# Design review: an antibody Fv against a bacterial allophanate hydrolase C-terminal domain-containing protein

Target sequence: MDNLRMFVNGQAMSGGSLNTALAGARFLGPATTAPLYRFYSVRDEFPGLHPVGAGGHAVPGELYEVTYEILREHLLPGEPPELELGVIELADGSGTLSMRMRAEALRAPGVTDISEAGGWRAHLAGTGR

Starting Fv, numbered sequentially along each chain: VH: QVQLVQSGAEVKKPGASVKLSCKASGFTFKYDYLSWVRQAPGQGLEWMGEINVEYSRANYAQKFQGRVTITADTSTSTAYMELSSLRSEDTAVYYCARESLYIKGRTITVISDGFDSWGQGTLVTVSS VL: DIQMTQSPSSLSASVGDKVTITCHASQGINNKLAWYQQKPGKAPKPLIYAASNLYSGVPSRFSGGGSGADYTLTISSLQPEDFATYYCQQYYVLPHTFGQGTKVEIK

Co-folded model of the target and the binder:
């Protein structure tokens, strides 16, 4: 059973508050999604990708090599209820694991479309945080 | 054709530091990881750490955390390992070794073929 | 950290013998296991990756097997040039760890 490629776009990125959940995982480099997603902030605590048929953006993030153990024990247990594990398409047309925004969470209080911000780091820089 | 050429042998006193180099040729540096592995006389192999050369992202074995620094210079295709606060127990041959990662087709699967290339080794002797 | 334990620590065998070396990991490593051959004064030479795949140029008398936590290296007919120390290594998770080595002596 081979290791898996995981895309992260929020607090688990390099320098983010949750990057330690990726201890023991290898950084595979920066990446962007295909232009198929809207990108949301949830209370400015974490972001989420949501697939769309039109009006999507390419969202920057990072790729890591993860084991099933890292995924099961370190990444998924800290998952907020607004997000779910899924597969997304990267700009090069390949697939990767990523957390995705649940459709029902889009209407929740504190959810803001930040697709125009140019990614989570850019969004946080704009908030002064 | 992959080649890793290391710097020459070093003799150091306890408390000093040593910085070794490993020059890579014959492969792209972008998706390669270079590791440092040491071997004390008559002993086995011990992984010290690695670097993703393209992004200068290092990972270290816990035993060496705080004493080892691994860096890379993509313009010269050279990785470096610096070990500080040397002790006689650090007397060893230090190897660099390459591991390349691949994505299996267009899937989410990552493949590695292990350490497929090794440098010739650099002897570091720590004596008073 | 994943501990890698090789058995035996050393062995003596005659030319033509079948030699088997085992490697036990402290947890499953999903076939992310390599074998290296090392002769005195030389760098390790890659033999096998992914538990069973030969690196280019490795003679077919070498083979790898096993799965989960337990792996083997087999030399089907030992040759004089096979005198060496053999190491297993997991590359499933960081830190990468090696077995302590198995010294093969030819009689």

All structures here are computed, and each effect on binding is a judgment drawn from the modelled interface rather than a measurement.

## 1. Heavy I108V and light N30S

Heavy Ile108, in CDR-H3, packs against target Leu4, Thr96 and Leu97 and forms a backbone hydrogen bond with target Arg5. Light Asn30, in CDR-L1, rests on target Met1. Shortening both side chains is predicted to improve binding, and this mutant becomes the parent sequence.

Heavy Val108 keeps the backbone bond and the packing on Thr96 and Leu97 but no longer reaches Leu4. Light Ser30 stays on Met1 and adds a hydrogen bond to its backbone, while heavy Arg106 loses one to the backbone of target Asp92. The serine may hold the target's N-terminus better, but neither substitution is tested alone.

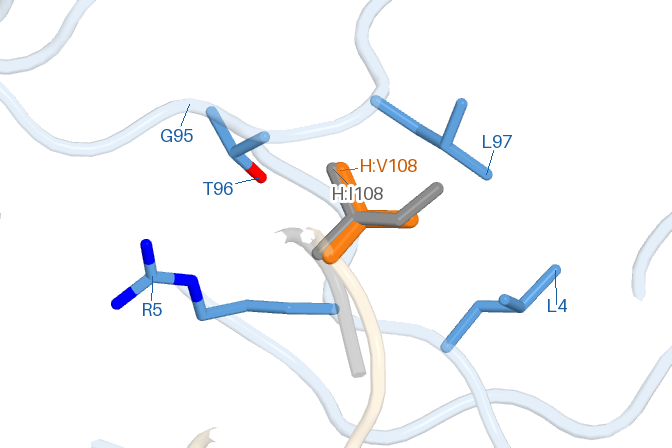
Heavy I108V near target Leu4, Arg5, Thr96 and Leu97, with the old side chain in gray, the new one in orange and target residues in blue. The close-ups each come from a single predicted structure, whose polar contacts are dashed; a bond that most other predictions lack is treated as absent in the text.

## 2. Heavy V110F

Heavy Val110, in CDR-H3, pairs its backbone with that of target Asn3 and packs against target Asn3, Leu4, Arg5 and Glu65. With phenylalanine here, predicted binding is far weaker, and the parent sequence stays.

The mutant cannot be placed reliably on the target, so its contacts are unknown. Valine is compact and favors an extended backbone, and the site probably needs that close fit, with little room for a ring.

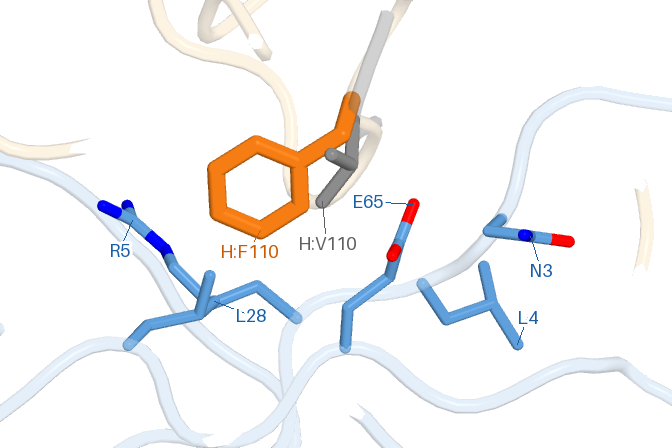
Heavy V110F near target Asn3, Leu4, Arg5 and Glu65.

## 3. Heavy Y31R

Heavy Tyr31, in CDR-H1, lies against target Leu28. The arginine mutant ranks worse and is set aside.

Heavy Arg31 finds no lasting contact, although heavy Asn52 gains a hydrogen bond to the backbone of target Phe27. Losing the packing on Leu28 is a likely cost, and a positive charge may also be unwelcome near target Arg5.

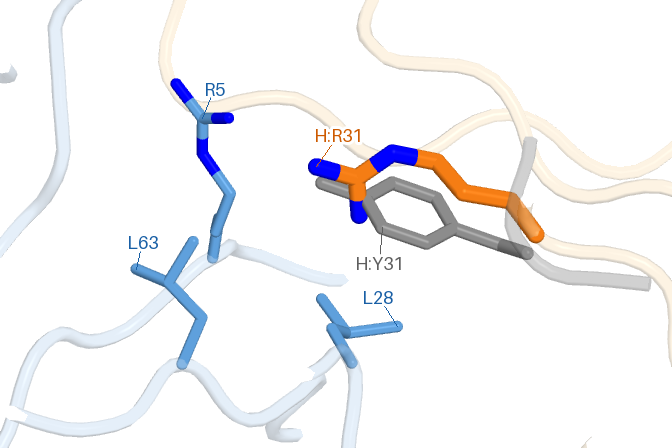
Heavy Y31R near target Arg5, Leu28 and Leu63.

## 4. Heavy Y55H

Heavy Tyr55, in CDR-H2, covers Phe27, Gly29 and Pro30 along a target strand. The predicted effect of histidine is positive, and the substitution is carried forward.

Heavy His55 packs on the same residues, so the contacts do not explain the gain. Glycine and proline offer a shallow surface suited to a flat ring, and the smaller imidazole may simply sit there more easily.

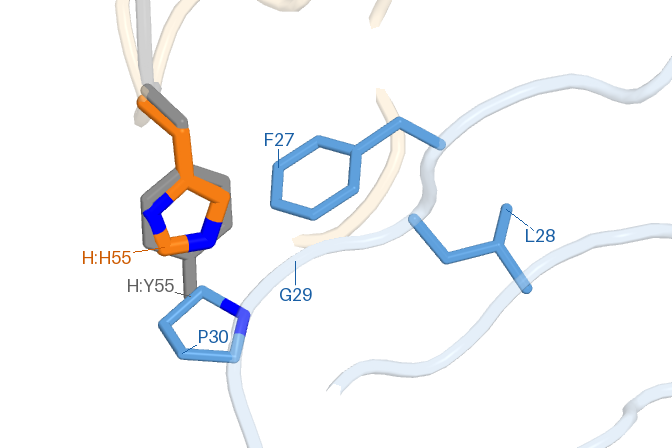
Heavy Y55H near target Phe27, Gly29 and Pro30.

## 5. Heavy L101F and light Q27S

Heavy Leu101, in CDR-H3, packs on target Arg26, and light Gln27, in CDR-L1, hydrogen-bonds to target Glu69. Together the substitutions are predicted to impair binding severely, and neither is kept.

Heavy Phe101 packs on target Leu28 instead, and light Ser27 loses touch with the target. Heavy Tyr31 comes off Leu28, and heavy Val110 off target Asn3 and Leu4. Heavy Asn52 and Arg106 gain hydrogen bonds to the target backbone and heavy Ile111 meets target Asp2, evidently without making up the loss. The new ring may crowd out Tyr31 and shift CDR-H3, but the missing bond to Glu69 could also contribute.

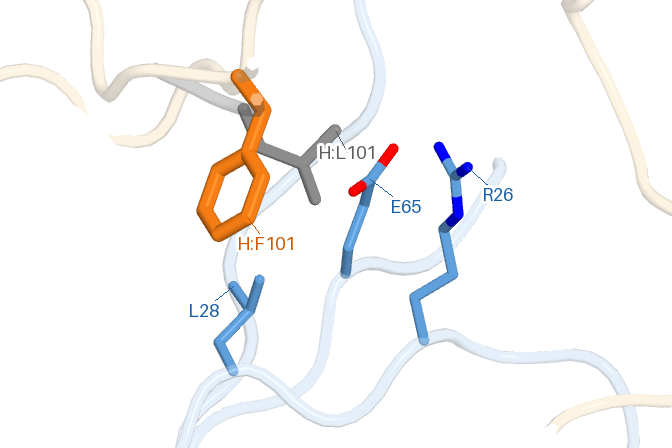
Heavy L101F near target Arg26, Leu28 and Glu65.

## 6. Heavy Y31F

This substitution removes only the hydroxyl from heavy Tyr31, which packs on target Leu28. The mutant ranks far worse, leaving the parent sequence unchanged.

Heavy Phe31 has no steady contact, and heavy Val110 again loses its packing on target Asn3 and Leu4. An aromatic ring alone is apparently insufficient. The hydroxyl may help position the ring, though the contacts do not fully account for so large an effect.

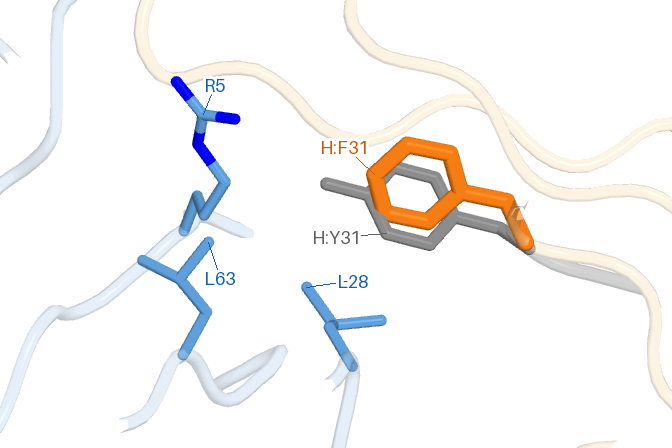
Heavy Y31F near target Arg5, Leu28 and Leu63.

## 7. Heavy E54Q

Heavy Glu54, in CDR-H2, makes no consistent contact with the target. Replacing its acid with an amide leaves predicted binding about the same, and the parent sequence keeps glutamate.

Heavy Gln54 also stays clear of the target, which suggests that this charge contributes little to the interface.

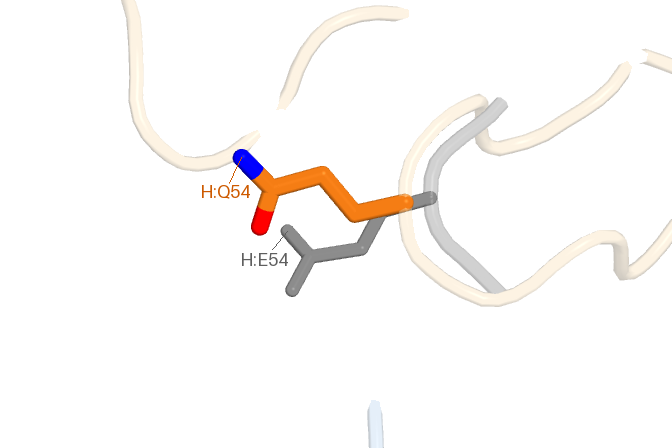
Heavy E54Q, with no target residue close enough to be drawn.

## 8. Heavy V108G and heavy D113Q

In the parent sequence, heavy Val108 has a backbone hydrogen bond with target Arg5 and packs on target Thr96. Heavy Asp113, also in CDR-H3, has no steady partner on the target. The mutant ranks about level with the parent sequence and is not adopted.

Heavy Gly108 keeps the backbone bond but gives up the packing, and heavy Gln113 remains out of contact. Heavy Thr107, heavy Ile111 and light Leu94 gain packing on target Val87, Asp2 and Arg26, respectively. Heavy Leu101, light Ser30 and light Val93 lose theirs on target Arg26, Met1 and Thr67. The backbone at heavy 108 probably matters more than its side chain, although offsetting effects could hide a cost.

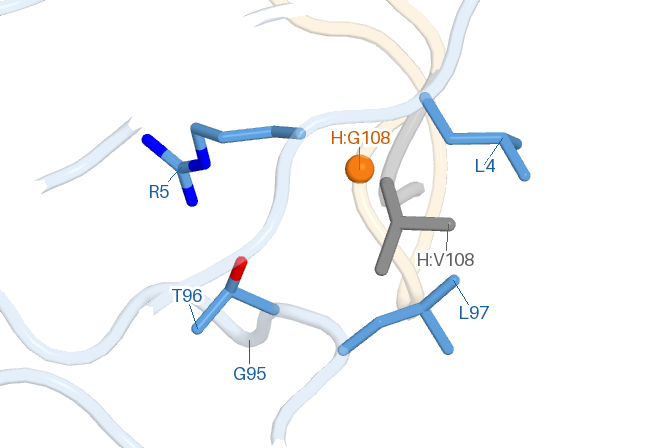
Heavy V108G near target Leu4, Arg5, Thr96 and Leu97.

## 9. Light V93K

Light Val93, in CDR-L3, touches target Thr67. The predicted effect of lysine is essentially neutral, so valine stays.

Light Lys93 trades that packing for a salt bridge with Glu69, on a target helix. Burying charges and restraining a flexible lysine both carry a cost, which may cancel what the ion pair offers.

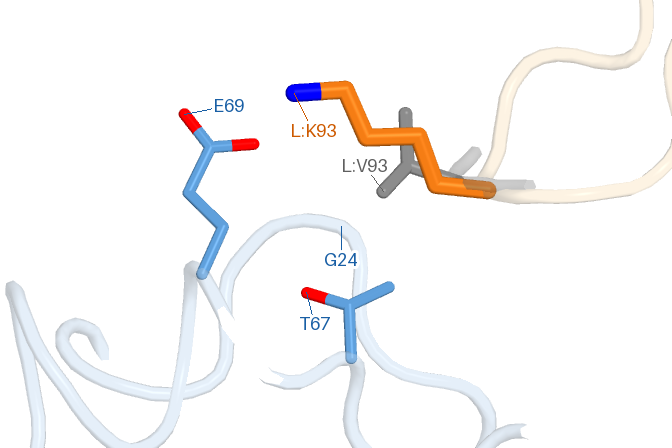
Light V93K near target Gly24, Thr67 and Glu69.

## 10. Heavy Y33F

Heavy Tyr33, in CDR-H1, packs on target Arg26 and hydrogen-bonds to the backbone of target Phe27. Without its hydroxyl, predicted binding is stronger, and this mutant becomes the parent sequence.

Heavy Phe33 packs on both Arg26 and target Leu28. Heavy Asn52 now bonds to the Phe27 backbone, and light Leu94 packs on Arg26, while light His96 loses its hydrogen bond to that arginine. The ring plausibly settles into fuller nonpolar contact while Asn52 takes over the hydroxyl's role.

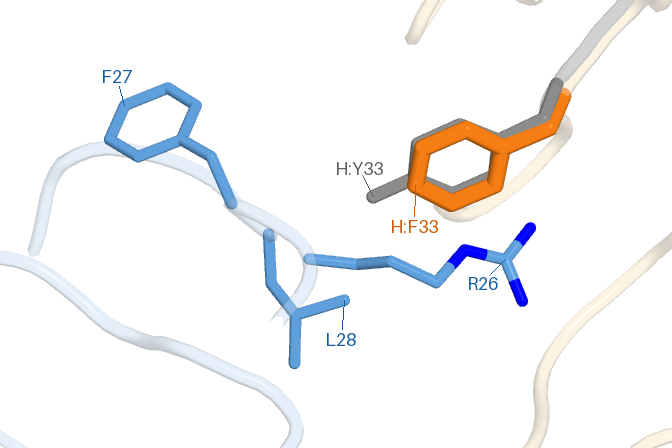
Heavy Y33F near target Arg26, Phe27 and Leu28.

## 11. Heavy F33L

Heavy Phe33 spans target Arg26 and Leu28, and leucine offers a smaller, branched hydrophobic side chain. The substitution is predicted to impair binding and is dropped.

Heavy Leu33 keeps the contact with Arg26 but misses Leu28. Light His96 regains its hydrogen bond to Arg26, which is not enough to compensate. The position seems to favor the reach and flat face of a phenyl ring over hydrophobicity alone.

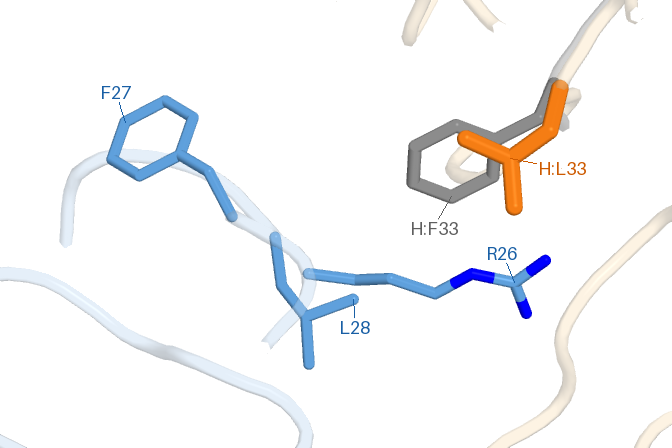
Heavy F33L near target Arg26, Phe27 and Leu28.

## 12. Heavy K104I

Heavy Lys104, in CDR-H3, has no persistent contact with the target. With isoleucine there, the design ranks worse, and lysine is retained.

Heavy Ile104 does not engage the target either, so the contacts offer no explanation. A beta-branched, nonpolar residue might alter the shape of the loop.

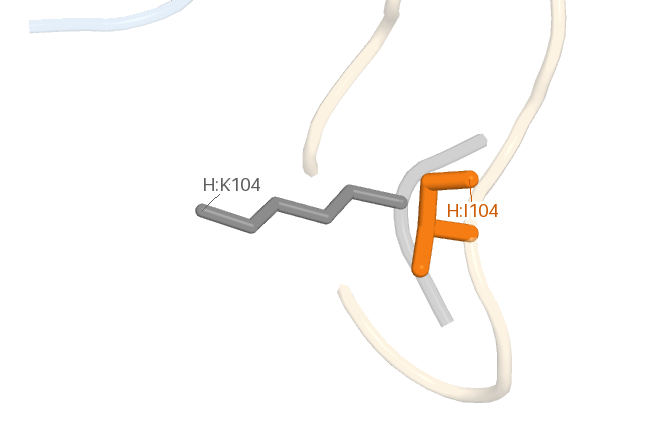
Heavy K104I, with no target residue close enough to be drawn.

## 13. Heavy Y31G

In the current parent sequence, heavy Tyr31 packs on target Leu28 and also hydrogen-bonds to target Arg5. Removing the side chain has a negative predicted effect, and tyrosine stays.

Heavy Gly31 makes neither contact. Arginine, phenylalanine and glycine all fail to hold the target from this position, suggesting that it needs tyrosine's ring and hydroxyl together. Why phenylalanine fares worst remains unclear.

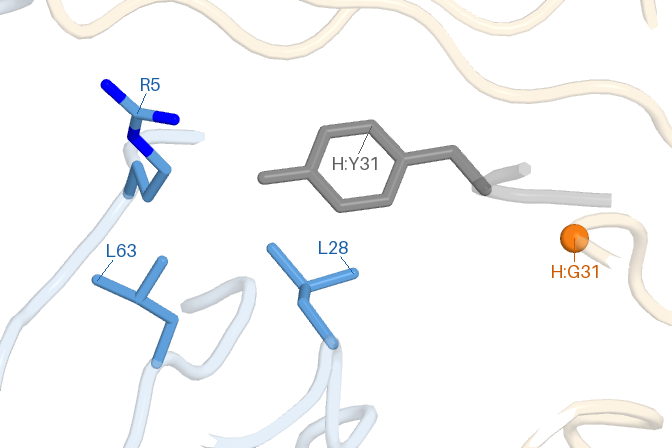
Heavy Y31G near target Arg5, Leu28 and Leu63.

## 14. Heavy F33Y and heavy V110G

Heavy Phe33, which packs on target Arg26 and Leu28, returns to tyrosine. Glycine replaces heavy Val110, which bonds to the backbone of target Asn3 and packs on target Asn3, Leu4, Arg5 and Glu65. Predicted binding is much weaker, and both substitutions are discarded.

No dependable binding pose emerges. Earlier designs dock with heavy Tyr33, so glycine is the likelier cause, though it is not tested alone. It would remove the valine's packing and loosen the backbone that pairs with the target.

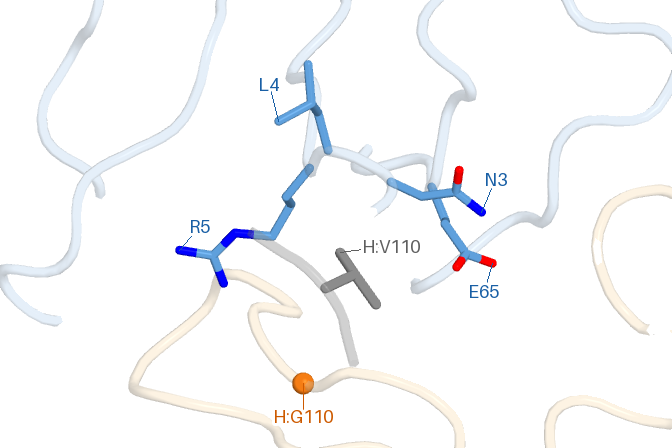
Heavy V110G near target Asn3, Leu4, Arg5 and Glu65, with the mutant laid onto the earlier design's pose.

## 15. Light Y55R

Light Tyr55, in CDR-L2, makes no stable contact with the target. Arginine brings no appreciable change in predicted binding, and the parent sequence stands.

Light Arg55 likewise finds no partner, so the position probably lies outside the binding surface.

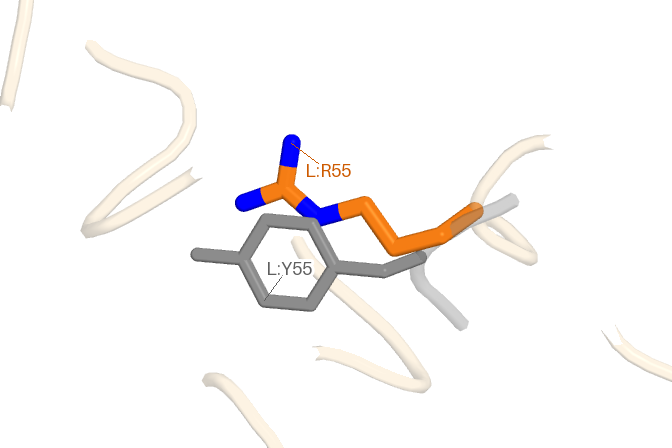
Light Y55R, with no target residue close enough to be drawn.

## The resulting design and what the target favors

The best design is mutant 10, carrying heavy Y33F, Y55H and I108V and light N30S. It ranks far better than the starting Fv, and its interface is predicted with moderate confidence.

Final sequence: VH: QVQLVQSGAEVKKPGASVKLSCKASGFTFKYDFLSWVRQAPGQGLEWMGEINVEHSRANYAQKFQGRVTITADTSTSTAYMELSSLRSEDTAVYYCARESLYIKGRTVTVISDGFDSWGQGTLVTVSS VL: DIQMTQSPSSLSASVGDKVTITCHASQGISNKLAWYQQKPGKAPKPLIYAASNLYSGVPSRFSGGGSGADYTLTISSLQPEDFATYYCQQYYVLPHTFGQGTKVEIK

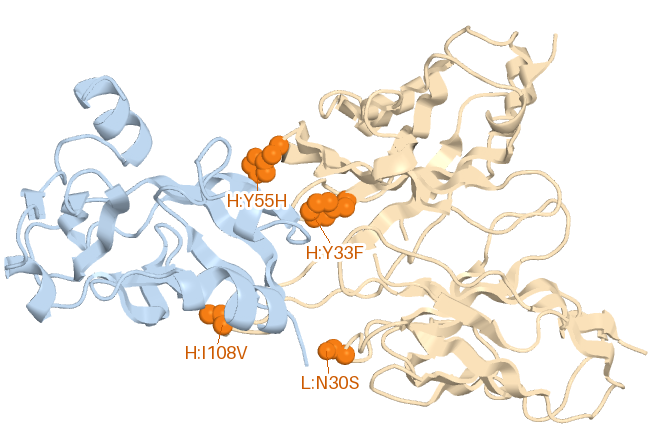
The whole final complex, with the target in pale blue, the binder in pale orange and side chains that differ from the start as orange spheres.

The predictions favor a binder that holds two stretches of the target. Along the N-terminal stretch, heavy 108 and 110 pair their backbones with target Arg5 and Asn3. Heavy 110 appears to need a compact, branched side chain such as valine, whereas heavy 108 seems to tolerate a smaller one. Light Ser30 sits on target Met1, light Lys32 forms a salt bridge with target Asp2, and light Tyr92 links target Asn3, Thr67 and Glu69.

Along the strand from target Arg26 to Pro30, the predictions favor specific rings: tyrosine at heavy 31 between target Leu28 and Arg5, phenylalanine at heavy 33 across Arg26 and Leu28, and histidine at heavy 55 over Phe27, Gly29 and Pro30. Heavy Glu50 and Glu99 form salt bridges with Arg26, and heavy Asn52 and Arg57 engage Phe27, although none of these is varied.

The predictions argue against replacing heavy Tyr31 or Val110, putting leucine at heavy 33 or isoleucine at heavy 104, and combining heavy L101F with light Q27S. Changing the charge at heavy 54, light 55 or light 93 brings no predicted benefit, even where it adds a salt bridge.